Side-chain replacements in a minibinder against a bacterial ferredoxin

Target, bacterial ferredoxin: MTNMTHAHSHPDTCFTCAEACERCVTACLEMGDQDSKHHDLTLCIQLCRDCADICTLCGRLDARGSQFSKQFMQLCADVCEACATECEKHADHHAHCKACAEACRRCAEECRQMAN

Starting binder: SELEREIERLIEEFSRAVRRLLREMRREARRTGDEDAVARELARGLRRILRRYLRRIIRYERELYRER

A model of the two together, with the target as the first chain:
């Protein structure tokens, strides 16, 4: 057993973010019936869908050692930060938005560190 | 290779487009104070940029990876 084994990898952080974004989309759609006129989750849904797609590609590039991985990580961080900013507007009332924002902030931070 | 350069070019164009959009949206938000309108423009712009670049990057990168 090595003392240098990490508990997670960066692809795991990307895929966790994508999962949190997909769960957030689903939860927001379930709340968006006619009776929910007091909230506007449209932008959150749209950004989470985009962020999930970007994080999925970022994690796949990293996992297979793609020469384009670091270049893509900067883009991924930018999108994750924008998604997190929107999700944070809803975090007090929507647990999935809170979880998504936290995952996006973590993913963005790791992407910027690894792209350096 | 020519494919490698095309992928690099596409990612750089994608990144520049996203950074420009984010910068413009922050500037517009400060100018107008209408964060909801700016956020709607951000979502619309980002979706358009993703449609232009994302699938092509995926296809070309997968093709290059298979050749290795």
């Amino acid at each position: 057993m090595t003392n240098m084994t990490h508990a997670h990898s960066h692809p795991d952080t990307c895929f966790t973010c994508a999962e949190a974004c997909e769960r957030c989309v689903t939860a927001c759609l379930e709340m968006g019936d006619q009776d929910s006129k007091h909230h506007d989750l449209t932008l959150c849904i749209q950004l989470c869908r985009d962020c999930a797609d970007i994080c999925t590609l970022c994690g796949r590039l990293d996992a297979r050692g793609s020469q384009f991985s670091k270049q893509f990580m900067q883009l991924c961080a930018d999108v994750c930060e924008a998604c997190a900013t929107e999700c944070e507007k809803h975090a007090d009332h929507h647990a999935h938005c809170k979880a998504c924002a936290e995952a996006c902030r973590r993913c963005a931070e790791e992407c910027r560190q690894m792209a350096n | 290779s020519e494919l490698e350069r095309e992928i690099e070019r596409l990612i750089e164009e994608f990144s520049r487009a996203v950074r420009r959009l984010l910068r413009e949206m922050r500037r517009e938000a400060r100018r107008t104070g209408d964060e909801d309108a700016v956020a709607r423009e951000l979502a619309r712009g980002l979706r358009r940029i993703l449609r232009r670049y994302l699938r092509r990057i995926i296809r070309y990168e997968r093709e290059l990876y298979r050749e290795r």

All structures and binding effects described here are model predictions and should not be taken as experimental findings.

Trial 1. D36Y replaces Asp36, a residue in the binder's second helix that makes no steady contact with the target. Against the parent (the best design so far, here the starting binder), the D36Y variant wins on predicted affinity. Tyr36 lies against the target's His39 and Leu43. The gain may come from this added packing, from removing a negative charge near the target's Asp40, or from both. D36Y is carried forward.

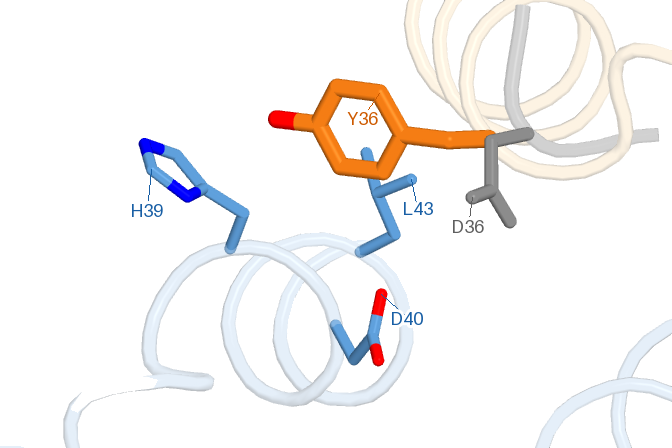
D36Y beside the target's His39, Asp40 and Leu43, with the old side chain in gray, the new one in orange and target residues in blue. The close-ups each come from a single predicted structure, whose polar contacts are dashed; the discussion ignores those that don't recur across predictions.

Trial 2. Y36H puts a smaller, more polar ring in place of the tyrosine resting on the target's His39 and Leu43. The replacement renders the binder neither more nor less potent in the prediction. His36 only grazes those residues, while the binder's Glu61 gains packing on the target's Arg64. A tie despite the looser fit suggests that being rid of aspartate matters more here than close ring contact. The parent keeps Tyr36.

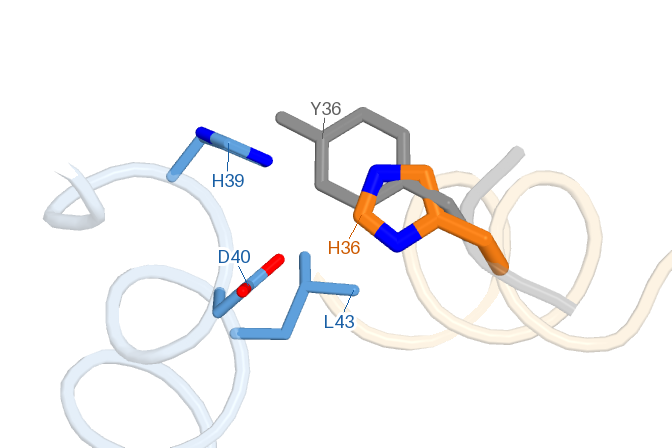
Y36H with the target's His39, Asp40 and Leu43.

Trial 3. L64W enlarges Leu64, which sits near the end of the binder's second helix and contacts the target's Phe68. Given L64W, predicted binding stays level. Trp64 retains Phe68 and also reaches the target's Gln67. Elsewhere, the binder's Phe14, Arg19 and Glu61 pick up contacts with the target's Phe72, Asp78 and Arg64, respectively. These additions bring no evident benefit, perhaps because leucine already supplies the useful nonpolar contact. Leu64 is retained.

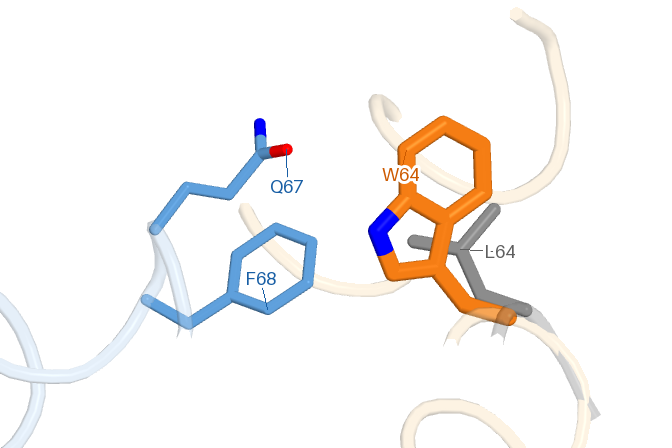
L64W with the target's Gln67 and Phe68.

Trial 4. R40K exchanges one long basic side chain for another in the binder's second helix, where Arg40 leans on the target's Leu43. The resulting variant is expected to bind the target about as well as the parent. Lys40 leans on the same leucine, and the binder's Glu61 again gains packing on the target's Arg64. Contact with leucine probably needs only the hydrocarbon stem, which both residues offer. The parent is unchanged.

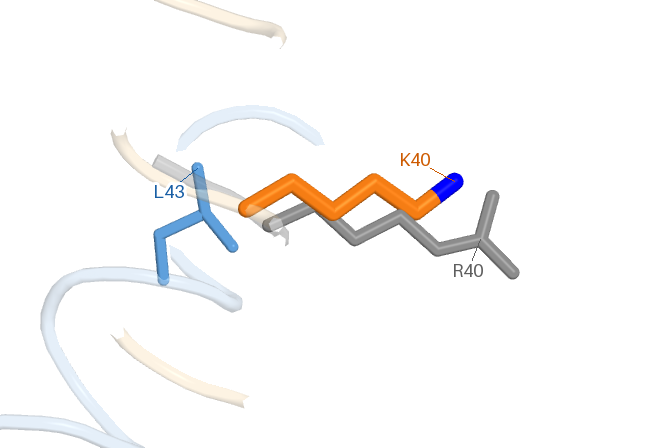
R40K with the target's Leu43.

Trial 5. Y65I replaces Tyr65, which lies late in the binder's second helix against the target's Arg64, with a branched aliphatic residue. Against the parent, the Y65I variant ties on computed affinity. Ile65 also rests on Arg64, so neither the aromatic ring nor its hydroxyl appears necessary for this contact. Tyr65 stays.

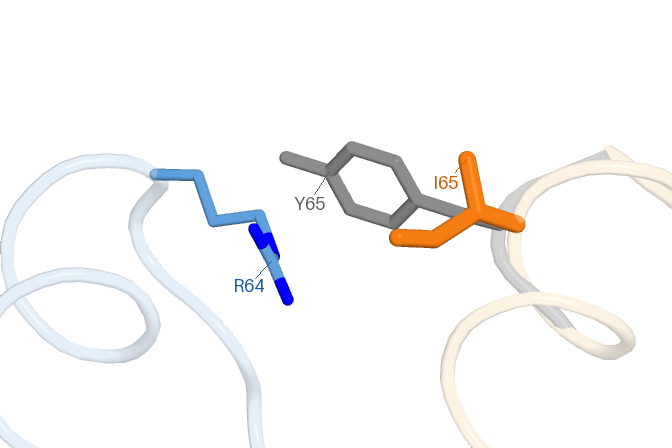
Y65I with the target's Arg64.

Trial 6. I7L substitutes an isomer for Ile7, a residue of the binder's first helix that touches the target's Phe68. I7L is predicted to render the binder less potent at binding the target. Leu7 still meets Phe68, but the binder's Glu61 loses its packing on that ring and Glu4 loses its packing on the target's Gln67. Moving the branch point of the side chain may disturb the fit of its neighbors, even though size and hydrophobicity are preserved. The replacement is discarded.

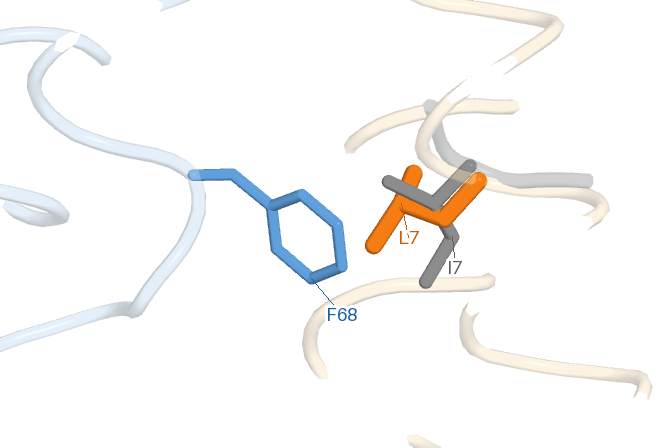
I7L with the target's Phe68.

Trial 7. E61S shortens Glu61 in the binder's second helix. This glutamate packs against the target's Leu61 and Phe68, forms a salt bridge with its Arg64 and hydrogen-bonds to its Ser66. Given E61S, predicted binding drops sharply. The variant cannot be placed on the target with confidence, so no contacts can be assigned to Ser61. Serine has neither the reach nor the charge of glutamate, and it plausibly gives up the packing and the polar interactions together. Glu61 is retained.

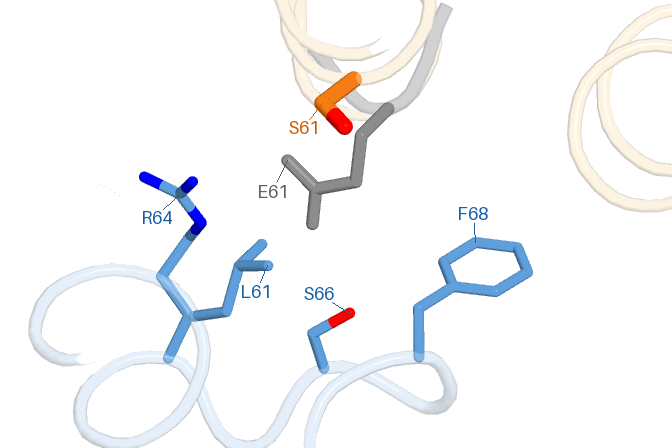
E61S with the target's Leu61, Arg64, Ser66 and Phe68.

Trial 8. R19M removes the charge from Arg19 in the binder's first helix. Arg19 only brushes the target's Asp78 in this comparison, although the two form a salt bridge in the starting model. The R19M variant is expected to bind the target less well than the parent. Met19 packs against Asp78, but a nonpolar side chain is a poor partner for a carboxylate, and lost electrostatic attraction is the likely cost. The parent keeps Arg19.

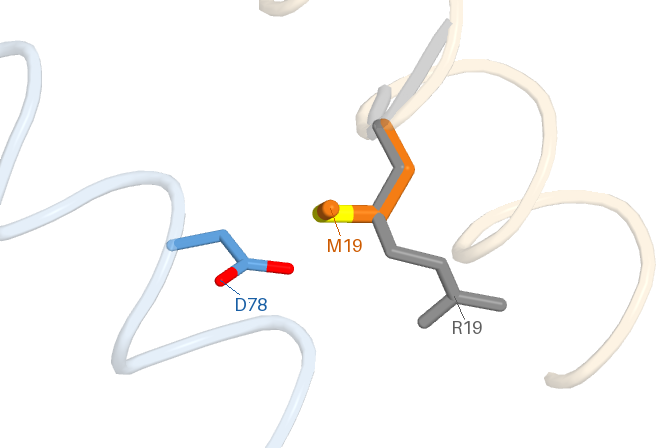
R19M with the target's Asp78.

Trial 9. R40F places an aromatic ring where the binder's Arg40 meets the target's Leu43. Against the parent, the R40F variant ties on modelled affinity. Phe40 preserves the contact with Leu43, while the binder's Tyr36 slips off the target's His39. Since arginine, lysine and phenylalanine perform alike, the position seems to need little beyond some hydrocarbon surface, with charge optional. Arg40 stays.

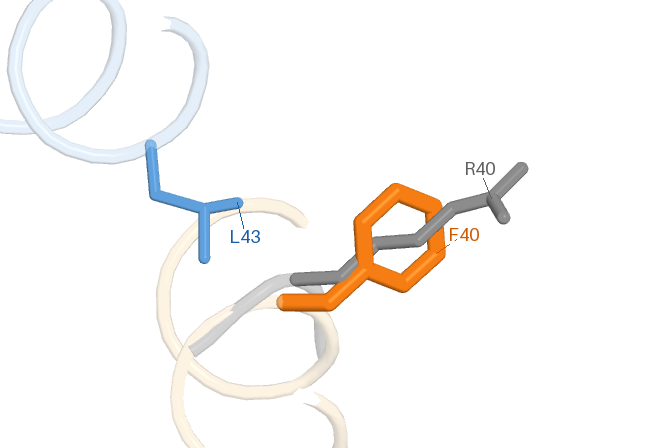
R40F with the target's Leu43.

Trial 10. I11W introduces the largest side chain at Ile11, which projects from the binder's first helix onto the target's Phe68, Gln71 and Phe72. In the prediction, I11W renders the binder far less potent, and no reliable bound arrangement emerges. Isoleucine presumably fits this aromatic patch closely, leaving too little room for an indole ring without pushing the helices apart. The replacement is discarded.

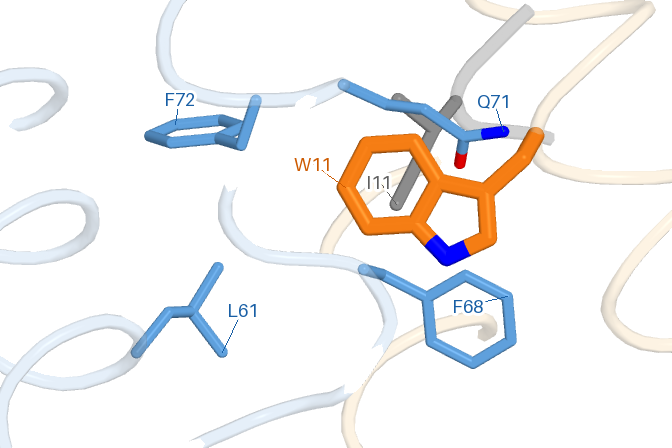
I11W with the target's Leu61, Phe68, Gln71 and Phe72.

Trial 11. E8K+L46F alters both binder helices. Glu8, in the first, contacts the target's Phe68 and has a backbone hydrogen bond with Gln71, while Leu46, in the second, contacts the target's Asp50 and Val79. Given the pair, computed binding stays level. Lys8 reproduces the contacts of glutamate despite its opposite charge. Phe46 keeps Val79 but trades Asp50 for the target's Leu47 and Ala82, and the binder's Tyr36 loses its contact with the target's His39. The replacements may each be neutral or may offset one another, and neither is carried forward.

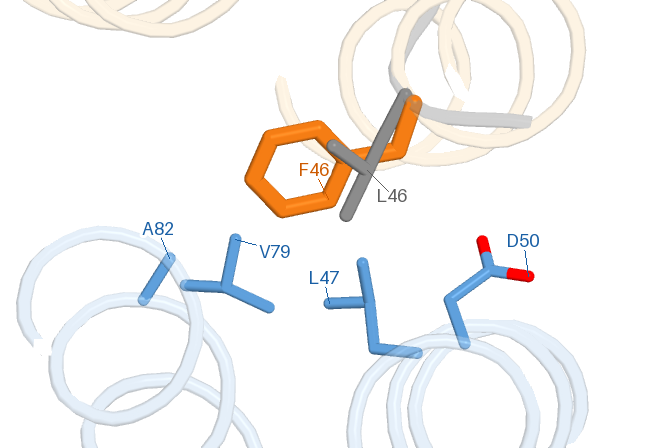
L46F with the target's Leu47, Asp50, Val79 and Ala82.

Trial 12. E8S puts a small polar residue in place of the binder's Glu8, which has packing on the target's Phe68 and a backbone hydrogen bond with Gln71. This variant is expected to bind the target better than the parent. Ser8 gives up the packing but keeps the backbone bond and adds a further hydrogen bond to Gln71. Its short hydroxyl side chain probably suits the spacing to the glutamine better than a long charged one. E8S joins D36Y in the parent.

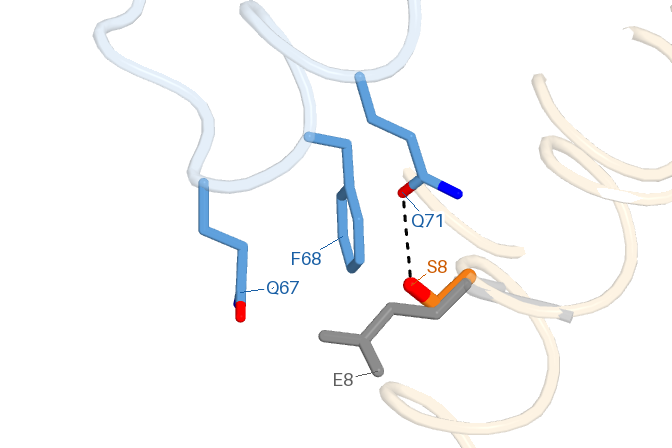
E8S with the target's Gln67, Phe68 and Gln71.

Trial 13. R19K changes the basic group at the binder's Arg19, which in the current parent forms a salt bridge with the target's Asp78. Against the parent, the R19K variant ties on predicted affinity. Lys19 maintains the bridge, though it also comes near the like charge of the target's Arg112. Together with the methionine result, this suggests that positive charge matters more than the group carrying it. Arg19 is retained.

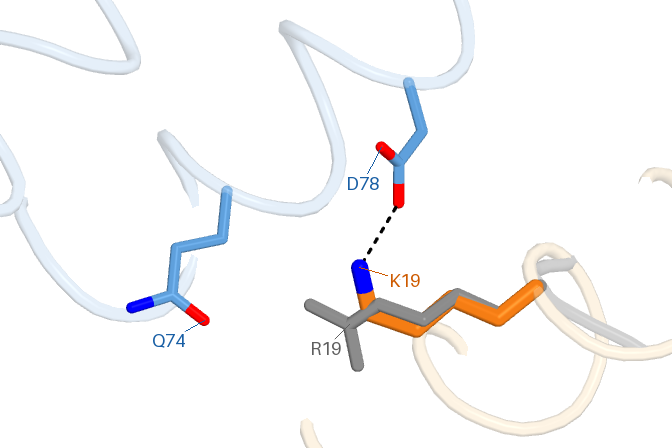
R19K with the target's Gln74 and Asp78.

Trial 14. R62D reverses the charge of Arg62 in the binder's second helix, where it sits close to the similarly charged Arg60 of the target. R62D is predicted to render the binder more potent at binding the target. Asp62 forms salt bridges with the target's Arg60 and Arg64. The likely explanation is that a repulsion at this basic patch has become an attraction. R62D is carried forward.

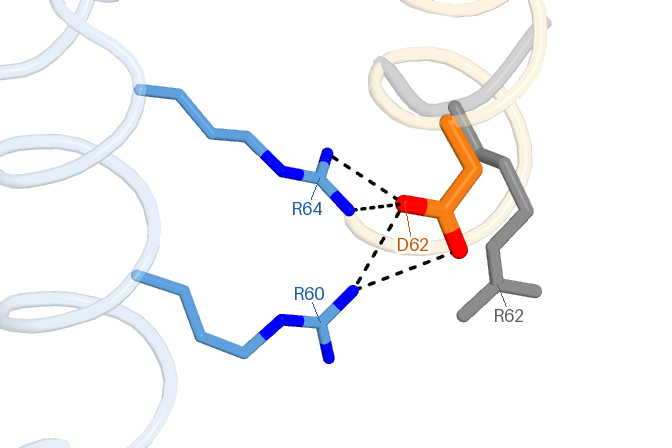
R62D with the target's Arg60 and Arg64.

Trial 15. A39G+E61L changes distant sites on the binder's second helix. Ala39 lightly touches the target's Leu43, Glu86 and Lys89, whereas Glu61 engages the target's Leu61, Arg64, Ser66 and Phe68. Given these replacements, modelled binding drops. Leu61 of the binder preserves the nonpolar contacts but loses the salt bridge and hydrogen bond, and Gly39 only skims Leu43. The binder's Tyr36 and Arg40 also come off the target's Leu43, and its Ala43 comes off the target's Leu47. Lost polar interactions and a helix loosened by glycine could both contribute, and the trial does not separate them. Neither replacement is kept.

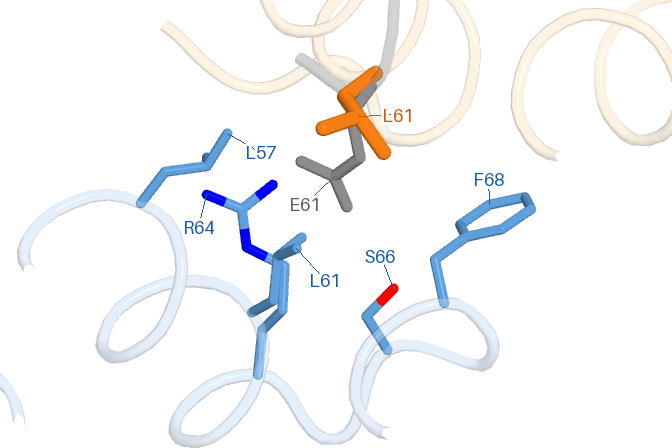
E61L with the target's Leu57, Leu61, Arg64, Ser66 and Phe68.

Trial 16. L50Y enlarges Leu50, midway along the binder's second helix, where it lies on the target's Asp50 and Ile54. The L50Y variant is expected to bind the target much less well than the parent. Tyr50 touches the same residues, but the binder's neighboring Leu46 loses contact with the target's Asp50 and Val79. A like-charge approach between the binder's Arg47 and the target's Arg49 also disappears, evidently without compensating. The larger ring probably wedges the center of the interface open. Leu50 stays.

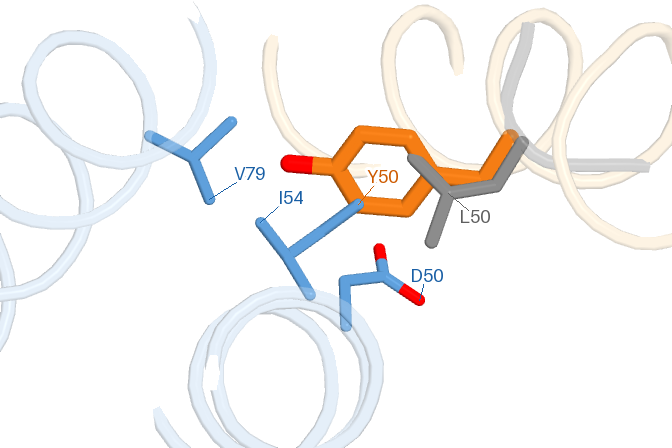
L50Y with the target's Asp50, Ile54 and Val79.

Trial 17. S8N substitutes an amide for the hydroxyl of the binder's Ser8, which is hydrogen-bonded to the target's Gln71. Against the parent, the S8N variant loses on computed affinity. Asn8 makes only glancing contact with the target's Phe68 and Gln71, and the hydrogen bonds are gone. The binder's Glu4 also stops packing on the target's Gln67 and Phe68. Farther away, the binder's Leu54 gains contact with the target's Asp53, and its Arg47 no longer sits near the target's Arg49. Polarity alone appears insufficient at position 8, where the geometry of serine seems to matter. Ser8 is retained.

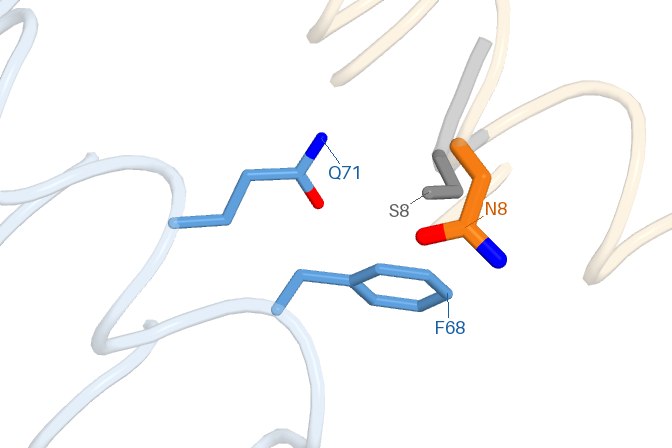
S8N with the target's Phe68 and Gln71.

Trial 18. E4A+F14M changes the binder's first helix. Glu4 hydrogen-bonds to the target's Gln67 and packs on Gln67 and Phe68, while Phe14 contacts the target's Ile54, Phe72 and Leu75. The pair renders the binder more potent in the prediction. Both new residues touch less, with Ala4 just grazing Gln67 and Phe68 and Met14 keeping only Leu75. Elsewhere, the binder's Ser8 gains packing on the target's Phe68 and its Leu54 on the target's Ile54. The binder's Arg47 gains a backbone hydrogen bond with the target's Asp50 and no longer approaches the target's Arg49. Reduced bulk may let the helices settle more favorably, but neither replacement can be credited alone. Both are carried forward.

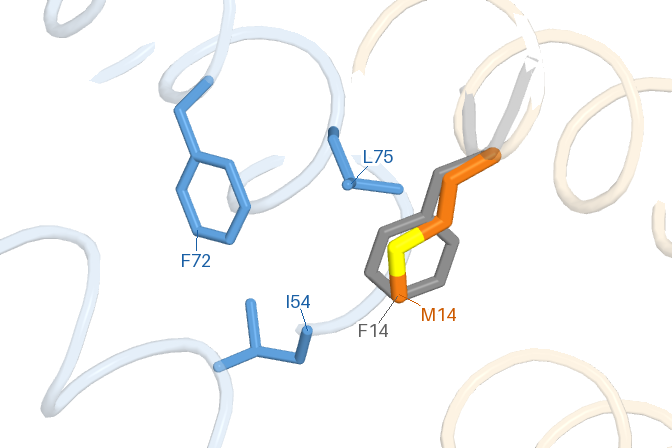
F14M with the target's Ile54, Phe72 and Leu75.

Trial 19. I11A+M14F shrinks the binder's Ile11, which contacts the target's Phe68, Gln71 and Phe72, and restores phenylalanine in place of Met14, which contacts the target's Leu75. Given this pair, predicted binding drops steeply, and the position of the binder on the target becomes uncertain. Alanine would be expected to leave a gap over the aromatic patch, and earlier parents accommodate Phe14. However, neither replacement is tested alone in this parent, so the loss belongs to the pair. Both are discarded.

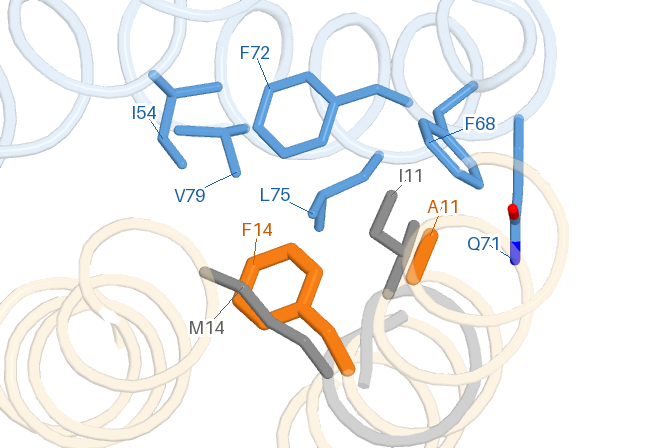
I11A+M14F laid onto the parent's pose, with the target's Ile54, Phe68, Gln71, Phe72, Leu75 and Val79.

The best design overall is that of trial 18, which carries E4A+E8S+F14M+D36Y+R62D. It is predicted to bind far better than the starting binder, and its interface is modelled with confidence.

Final binder: SELAREISRLIEEMSRAVRRLLREMRREARRTGDEYAVARELARGLRRILRRYLRRIIRYEDELYRER

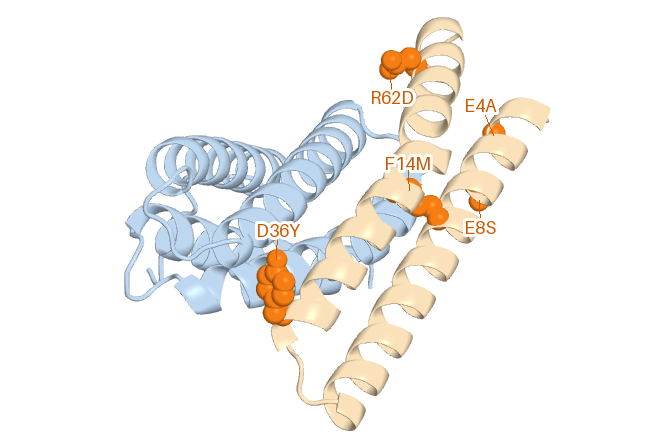
The final complex, with the target in pale blue, the binder in pale orange and side chains that differ from the start as orange spheres.

Against this target, the predictions favor a helical pair with closely fitted aliphatic side chains at the center of the interface. The binder's Ile7 and Ile11 cover the target's Phe68 region, Met14 and Val18 meet its Leu75, and Leu46, Leu50 and Leu54 run along the surface formed by its Asp50, Ile54, Phe72 and Val79. Shape appears to count as much as hydrophobicity. Large aromatics at binder positions 11 and 50 are strongly disfavored, and even leucine at position 7 carries a predicted cost. Alanine at position 4 with methionine at 14 is favored as a pair, whereas alanine at 11 with phenylalanine at 14 is best avoided.

Around this center, the predictions favor matched charges and well-placed hydrogen bonds. The binder does best with glutamate at position 61 for the target's Arg64 and Ser66, aspartate at 62 for its Arg60 and Arg64, arginine or lysine at 19 for its Asp78, and serine at 8 for its Gln71. Tyrosine or histidine suits position 36, while positions 40, 64 and 65 accept the alternatives tried without benefit. The choices to avoid, on these predictions, are serine at 61, methionine at 19, asparagine at 8, and residues that bring like charges together, such as Arg62 and probably Asp36.